# Designing a nanobody against a cyclic nucleotide-binding domain

The target is a cyclic nucleotide-binding domain-containing protein from Hyphomicrobiales.

Target sequence: MNRLTFRKGETISQRDTALTSLMIGRSGVVAIDERDDNETLELSRLAPGDFFGERGVLLGALEFADYRALTAAVIYEVPKDKIAQIMRERPAIAEELALLLDNRTRAEEALHRDDHPHASAHQLALSKRIRQLSMV

Starting nanobody, numbered sequentially rather than by an antibody scheme: EVQLVESGGGQVETGGSLRLSCQASGSTSSITNMAWFRQRPGKEREFVATIDYDIGLTTYGSSVKGRFTISRDNAKSTVYLQMNSLKPEDTAVYYCYAVTRYGQSWGQGTQVTVSS

Folding the sequences together gives this model.
Amino acid sequence: MNRLTFRKGETISQRDTALTSLMIGRSGVVAIDERDDNETLELSRLAPGDFFGERGVLLGALEFADYRALTAAVIYEVPKDKIAQIMRERPAIAEELALLLDNRTRAEEALHRDDHPHASAHQLALSKRIRQLSMV
Amino acid sequence: EVQLVESGGGQVETGGSLRLSCQASGSTSSITNMAWFRQRPGKEREFVATIDYDIGLTTYGSSVKGRFTISRDNAKSTVYLQMNSLKPEDTAVYYCYAVTRYGQSWGQGTQVTVSS
Repeated sequence: MNRLTFRKGETISQRDTALTSLMIGRSGVVAIDERDDNETLELSRLAPGDFFGERGVLLGALEFADYRALTAAVIYEVPKDKIAQIMRERPAIAEELALLLDNRTRAEEALHRDDHPHASAHQLALSKRIRQLSMV
Repeated sequence: EVQLVESGGGQVETGGSLRLSCQASGSTSSITNMAWFRQRPGKEREFVATIDYDIGLTTYGSSVKGRFTISRDNAKSTVYLQMNSLKPEDTAVYYCYAVTRYGQSWGQGTQVTVSS
């Protein structure tokens, strides 16, 4: 697990990138931005405990949006091979990640704009468990 | 520059099995991930299974876990979906999906119909 820091306004990840790590917010707020004809539209925000990158890690899929540090931010980066190890060792986590991927994929198909709903208690608990398991 | 052609769809009774194939052609050495999605009548396209070519990780949607198996034949650039214990709710168009270093590609789909 790597600890990354960003200043306010820095780009964390660009659109059309296939992330190879799960990105877990430790502190600060991350904006999810859609670019359209040189305009930026903020689609949603990630608070500490939220994560992204599951589409790249599990599917190899490209991110559809930019991720920008709205405030100074700290992100835990959990590499794909570590996620795979966790999923093999903890079937319950694997099932939760698969369900999350399915839900986010269906929401993206239906709405195009609301693909990161507010973090639920289950999502925050999941990210905390993954973070703790990746610290070793 | 990868083209995907699905095959193996058809009609089968509840409890039956089918094996879908997805043949990739073109720049197949650039493939990093393959997946199956499906679109059930009146619903959005949903994730079914994926396989990572680098580390071999497979992941399944909760509605198919334990019944479906994704596998690959490296020599033929082919990915399979073995579907066992089929249910009427598995009726859908099944799409092959590939990710390469150059982008992503979808197949045109193959129909699976599970009758009671």

All structures and outcomes here are computed predictions, and none has been tested in the lab.

## 1. A35M

The starting nanobody is the first template, the best design so far against which a variant is compared. This change replaces A35 in CDR1, which only grazes the target's L59.

Predicted binding is much weaker, so alanine stays. The variant has no reliable bound structure to inspect, but methionine probably needs more room than exists beside that leucine.

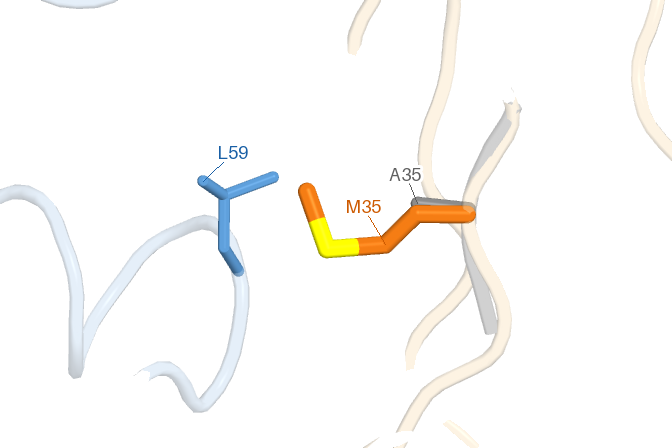
A35M beside target L59, overlaid on the template's pose, with the old side chain gray, the new one orange and target residues blue. These views use one predicted model apiece and draw its polar contacts as dashes; the text counts only contacts that most of the models share.

## 2. N33K and Y97V

In the nanobody, N33 of CDR1 rests against target L59 and G60, while Y97 of CDR3 just brushes target A61.

Together the changes are predicted to be very damaging, and both are dropped. No convincing complex emerges. Lysine brings a long, charged chain to an uncharged patch, and valine removes an aromatic ring that may support CDR3. Either could be responsible.

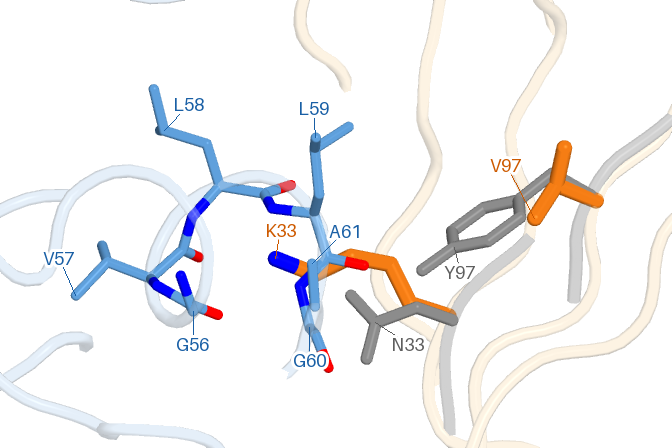
N33K and Y97V overlaid on the template's pose, near target residues G56 through A61.

## 3. V99N

V99 in CDR3 lies against the target's G60, a loop residue just past a helix.

Asparagine is predicted to improve binding, and this variant becomes the template. N99 touches target A61 as well as G60. Elsewhere, the nanobody's N33 gains a hydrogen bond to the backbone of target L58, and its R45 forms a salt bridge with target E109, although its E44 loses contact with target A110. Glycine leaves the backbone accessible, so a small polar neighbor plausibly suits this spot better than a purely hydrophobic one.

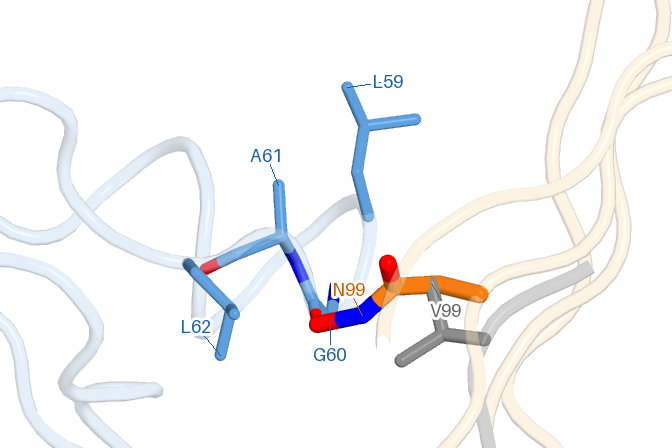
V99N next to target L59, G60, A61 and L62.

## 4. Y97F

The nanobody's Y97 makes only glancing contact with target L59 and A61. Phenylalanine keeps the ring and removes the hydroxyl.

This is predicted to be very harmful, and tyrosine is kept. The variant cannot be placed reliably on the target, and such light contacts do not explain why. The hydroxyl may help organize the nanobody's own binding surface, which would also fit variant 2, where it is likewise missing.

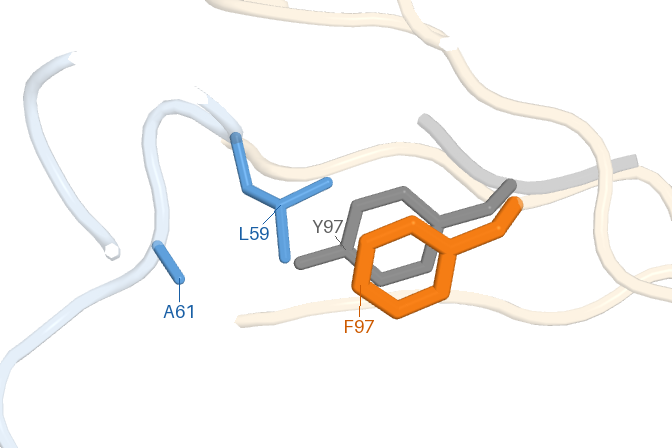
Y97F with target L59 and A61.

## 5. L57V and N99T

L57 in CDR2 nestles against A84 and M87 on a target helix, and N99 in CDR3 touches target G60 and A61.

With both replaced, predicted binding is far weaker, and the template stands. There is no trustworthy pose. The shorter valine may fail to reach the hydrophobic patch, but this variant cannot separate that from any effect of threonine.

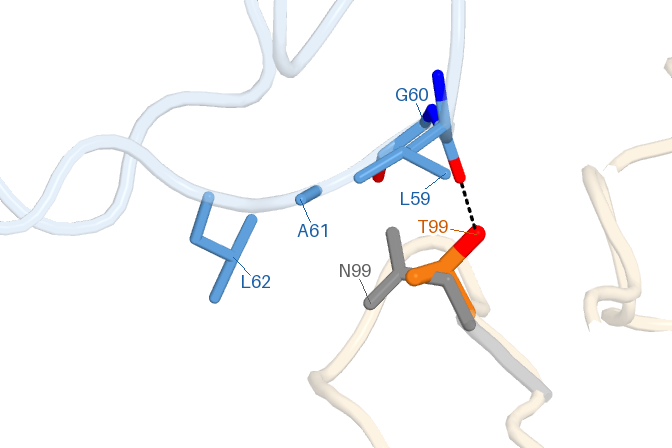
The N99T change near target L59, G60, A61 and L62.

## 6. G103S

G103 in CDR3 has no persistent contact with the target.

Serine is predicted to be helpful and is carried forward. It makes no lasting contact either, and the salt bridge between nanobody E46 and target R106 disappears, so the contacts do not account for the gain. Serine allows fewer backbone conformations than glycine and might steady the loop.

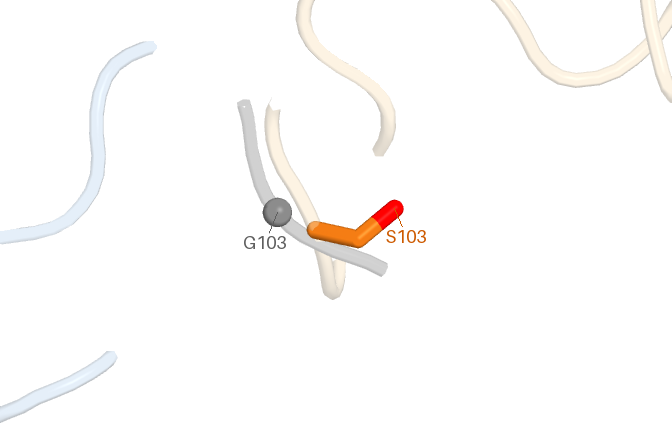
G103S, with no target residue close enough to show.

## 7. N99L

In the current template, the nanobody's N99 hydrogen-bonds to the backbone of target L59 and sits against G60.

Leucine is predicted to impair binding severely, so asparagine remains. No dependable complex is found. Leucine is similar in size to asparagine, but its side chain cannot hydrogen-bond. Asparagine has now outperformed both valine and leucine, which suggests that this stretch of target backbone prefers a polar partner.

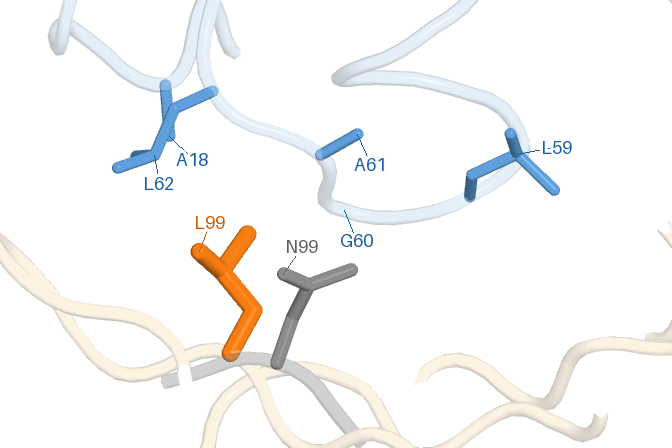
N99L among target A18, L59, G60, A61 and L62.

## 8. D52N

D52 in CDR2 lies against the target's K80 and forms a salt bridge with it. Asparagine has nearly the same shape without the charge.

Predicted binding is much weaker, and the change is discarded. Although the variant gives no reliable pose, such a close substitution points to the negative charge as the important feature, probably because it pairs with the lysine.

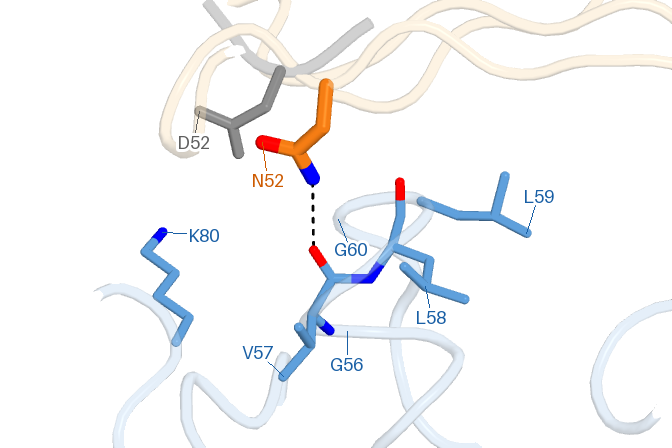
D52N with target K80 and residues G56 through G60.

## 9. I55T

I55, also in CDR2, leans on the same target K80.

Threonine is predicted to be harmful, though less so than D52N, and isoleucine stays. T55 touches target K80, D81 and A84, and its backbone hydrogen-bonds to target R88. The nanobody's D54 also gains contact and a salt bridge with K80. A richer set of contacts thus accompanies a poorer result. One possibility is that isoleucine covers the hydrocarbon stem of the lysine better, while the added polar interactions barely repay the cost of shedding water.

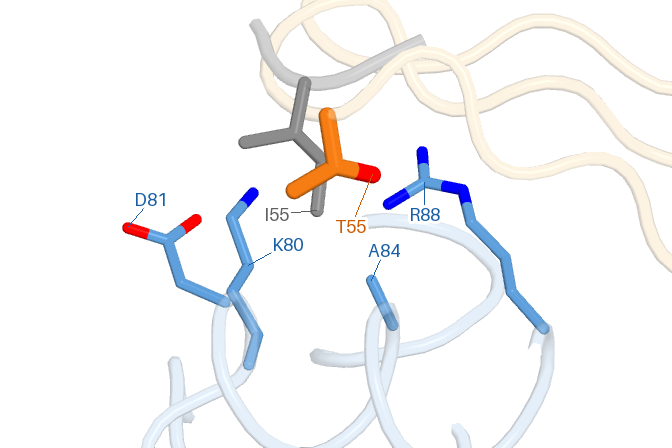
I55T beside target K80, D81, A84 and R88.

## 10. D52N and Y102R

This variant combines a change at the nanobody's D52, the salt-bridge partner of target K80, with one at Y102 in CDR3, which only skims target L62.

The pair is predicted to be highly damaging, and neither is adopted. The bound arrangement is too uncertain to read. D52N alone already produces a loss of this kind, so the result says little about arginine.

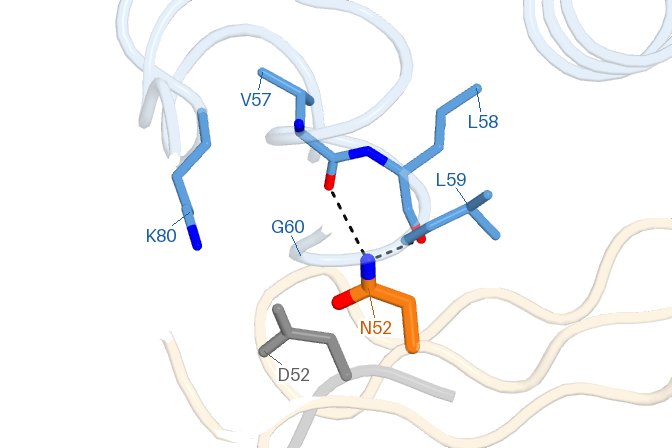
The D52N change with target V57, L58, L59, G60 and K80.

## 11. N33I

The nanobody's N33 sits against target L59 and G60. This time it is changed alone.

Isoleucine makes predicted binding far weaker, and the template is unchanged. No credible pose results. Asparagine can hydrogen-bond to the target backbone here, as variant 3 shows, and a branched hydrocarbon cannot. A need for a compact polar residue would also fit the lysine result in variant 2.

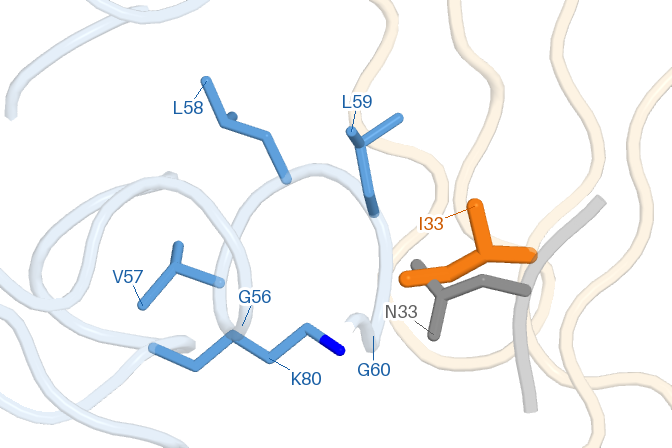
N33I near target residues G56 through G60 and K80.

## 12. T50I

T50 in CDR2 hydrogen-bonds to the backbone of target L58 and presses against L59.

The change is predicted to impair binding greatly, so threonine is retained. The variant has no well-defined place on the target. Isoleucine removes the hydroxyl and adds bulk, so lost hydrogen bonding, crowding around the target's L59, or both could be the cause.

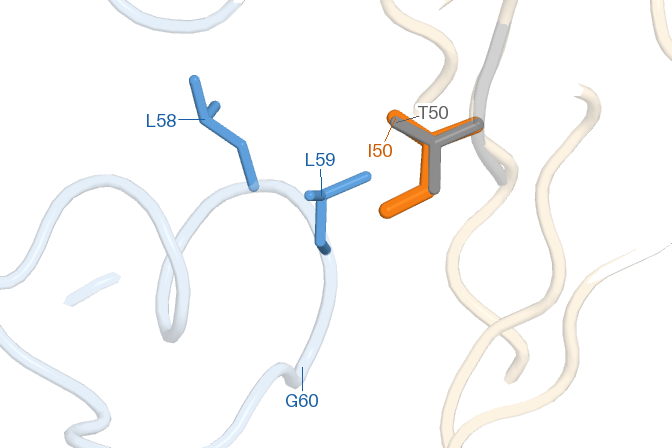
T50I overlaid on the template's pose, with target L58, L59 and G60.

## 13. A35S and N99T

The nanobody's A35 lightly touches target L59, while its N99 hydrogen-bonds to that residue's backbone and contacts target G60.

The combination is predicted to be advantageous and becomes the template. S35 still only grazes L59. T99 stays against G60 and hydrogen-bonds to the backbones of both L59 and G60, while the nanobody's T50 loses its hydrogen bond to target L58.

Neither change can be credited alone, but both fit earlier hints that position 35 should be small and position 99 polar. The result also casts suspicion on L57V in variant 5, although the backgrounds differ. And since the T50 hydrogen bond appears dispensable here, crowding becomes a more attractive explanation for variant 12.

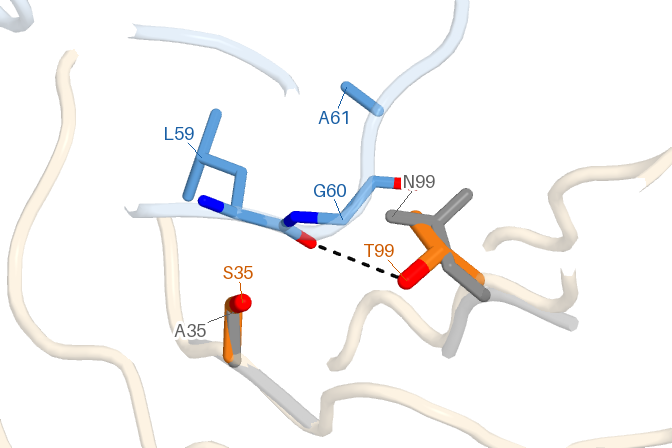
N99T and A35S with target L59, G60 and A61.

## 14. T58I and Y102R

T58 in CDR2 has no lasting contact with the target, and Y102 in CDR3 just reaches target L62.

Predicted binding is stronger, and both changes join the template. I58 makes no persistent contact and R102 only brushes L62, so the interface offers no clear explanation and the credit cannot be divided. Arginine is evidently acceptable in this setting, consistent with D52N driving the loss in variant 10.

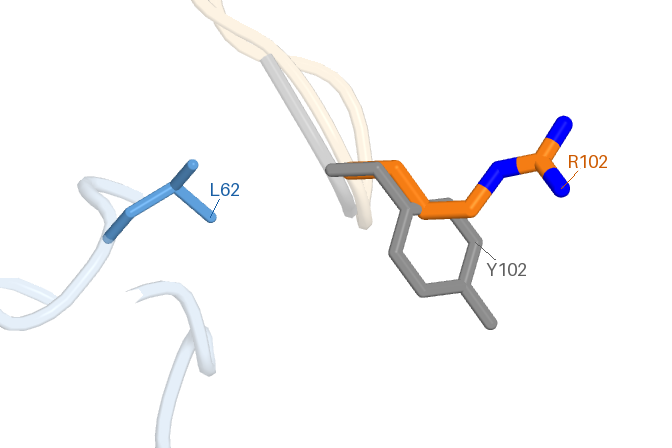
The Y102R change beside target L62.

## 15. S35D and D54Y

S35 in CDR1 is at the edge of contact with target L59, and D54 in CDR2 has no stable target contact.

These changes are predicted to be very harmful, and the template is kept. No reliable complex is obtained. Aspartate would put a charge in an apparently tight space beside a leucine, while tyrosine adds bulk and removes a negative charge near target K80. Either or both may matter.

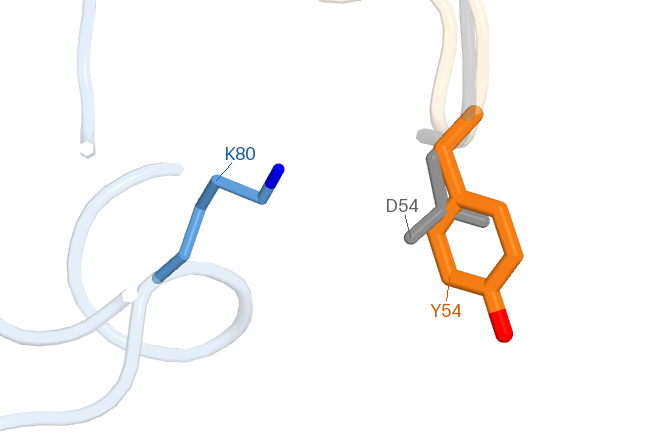
D54Y overlaid on the template's pose, near target K80.

## The final design

Variant 14 is the best overall, carrying A35S, T58I, V99T, Y102R and G103S. Its predicted binding is much stronger than the starting nanobody's, and its interface is modelled with confidence.

Final sequence: EVQLVESGGGQVETGGSLRLSCQASGSTSSITNMSWFRQRPGKEREFVATIDYDIGLITYGSSVKGRFTISRDNAKSTVYLQMNSLKPEDTAVYYCYATTRRSQSWGQGTQVTVSS

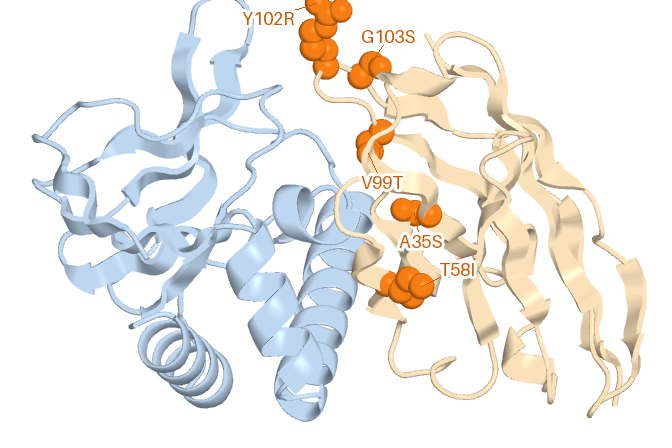
The final complex, with the target pale blue, the nanobody pale orange and side chains that differ from the start as orange spheres.

## What this target wants from a binder

The predictions favor a close fit around target L59, which is contacted by the nanobody's N33, F37, F47 and T50. The neighboring target backbone appears to want compact polar partners: asparagine at nanobody position 33, bonding to L58, and threonine or asparagine at 99, bonding to L59. Position 35 does best small and uncharged, and tyrosine is preferred at 97.

In CDR2, the predictions favor a negative charge at 52 and isoleucine at 55, both meeting target K80. Leucine at 57 covers target A84 and M87, though it is never changed alone.

The rest of the modelled interface is largely framework and is untested by these changes. Nanobody F37 meets target T105, F47 meets L101 and D102, and E44, R45 and E46 lie along R106, E109 and A110. Nanobody K65 forms a salt bridge with target E95, and T59 of CDR2 rests on target A98.

The predictions argue against bulky or hydrophobic replacements at nanobody positions 33, 35, 50 and 99, neutralizing D52, and removing the Y97 hydroxyl. Positions with little target contact, such as 58, 102 and 103, appear more open to change, but as 35 and 97 show, light contact does not guarantee that freedom.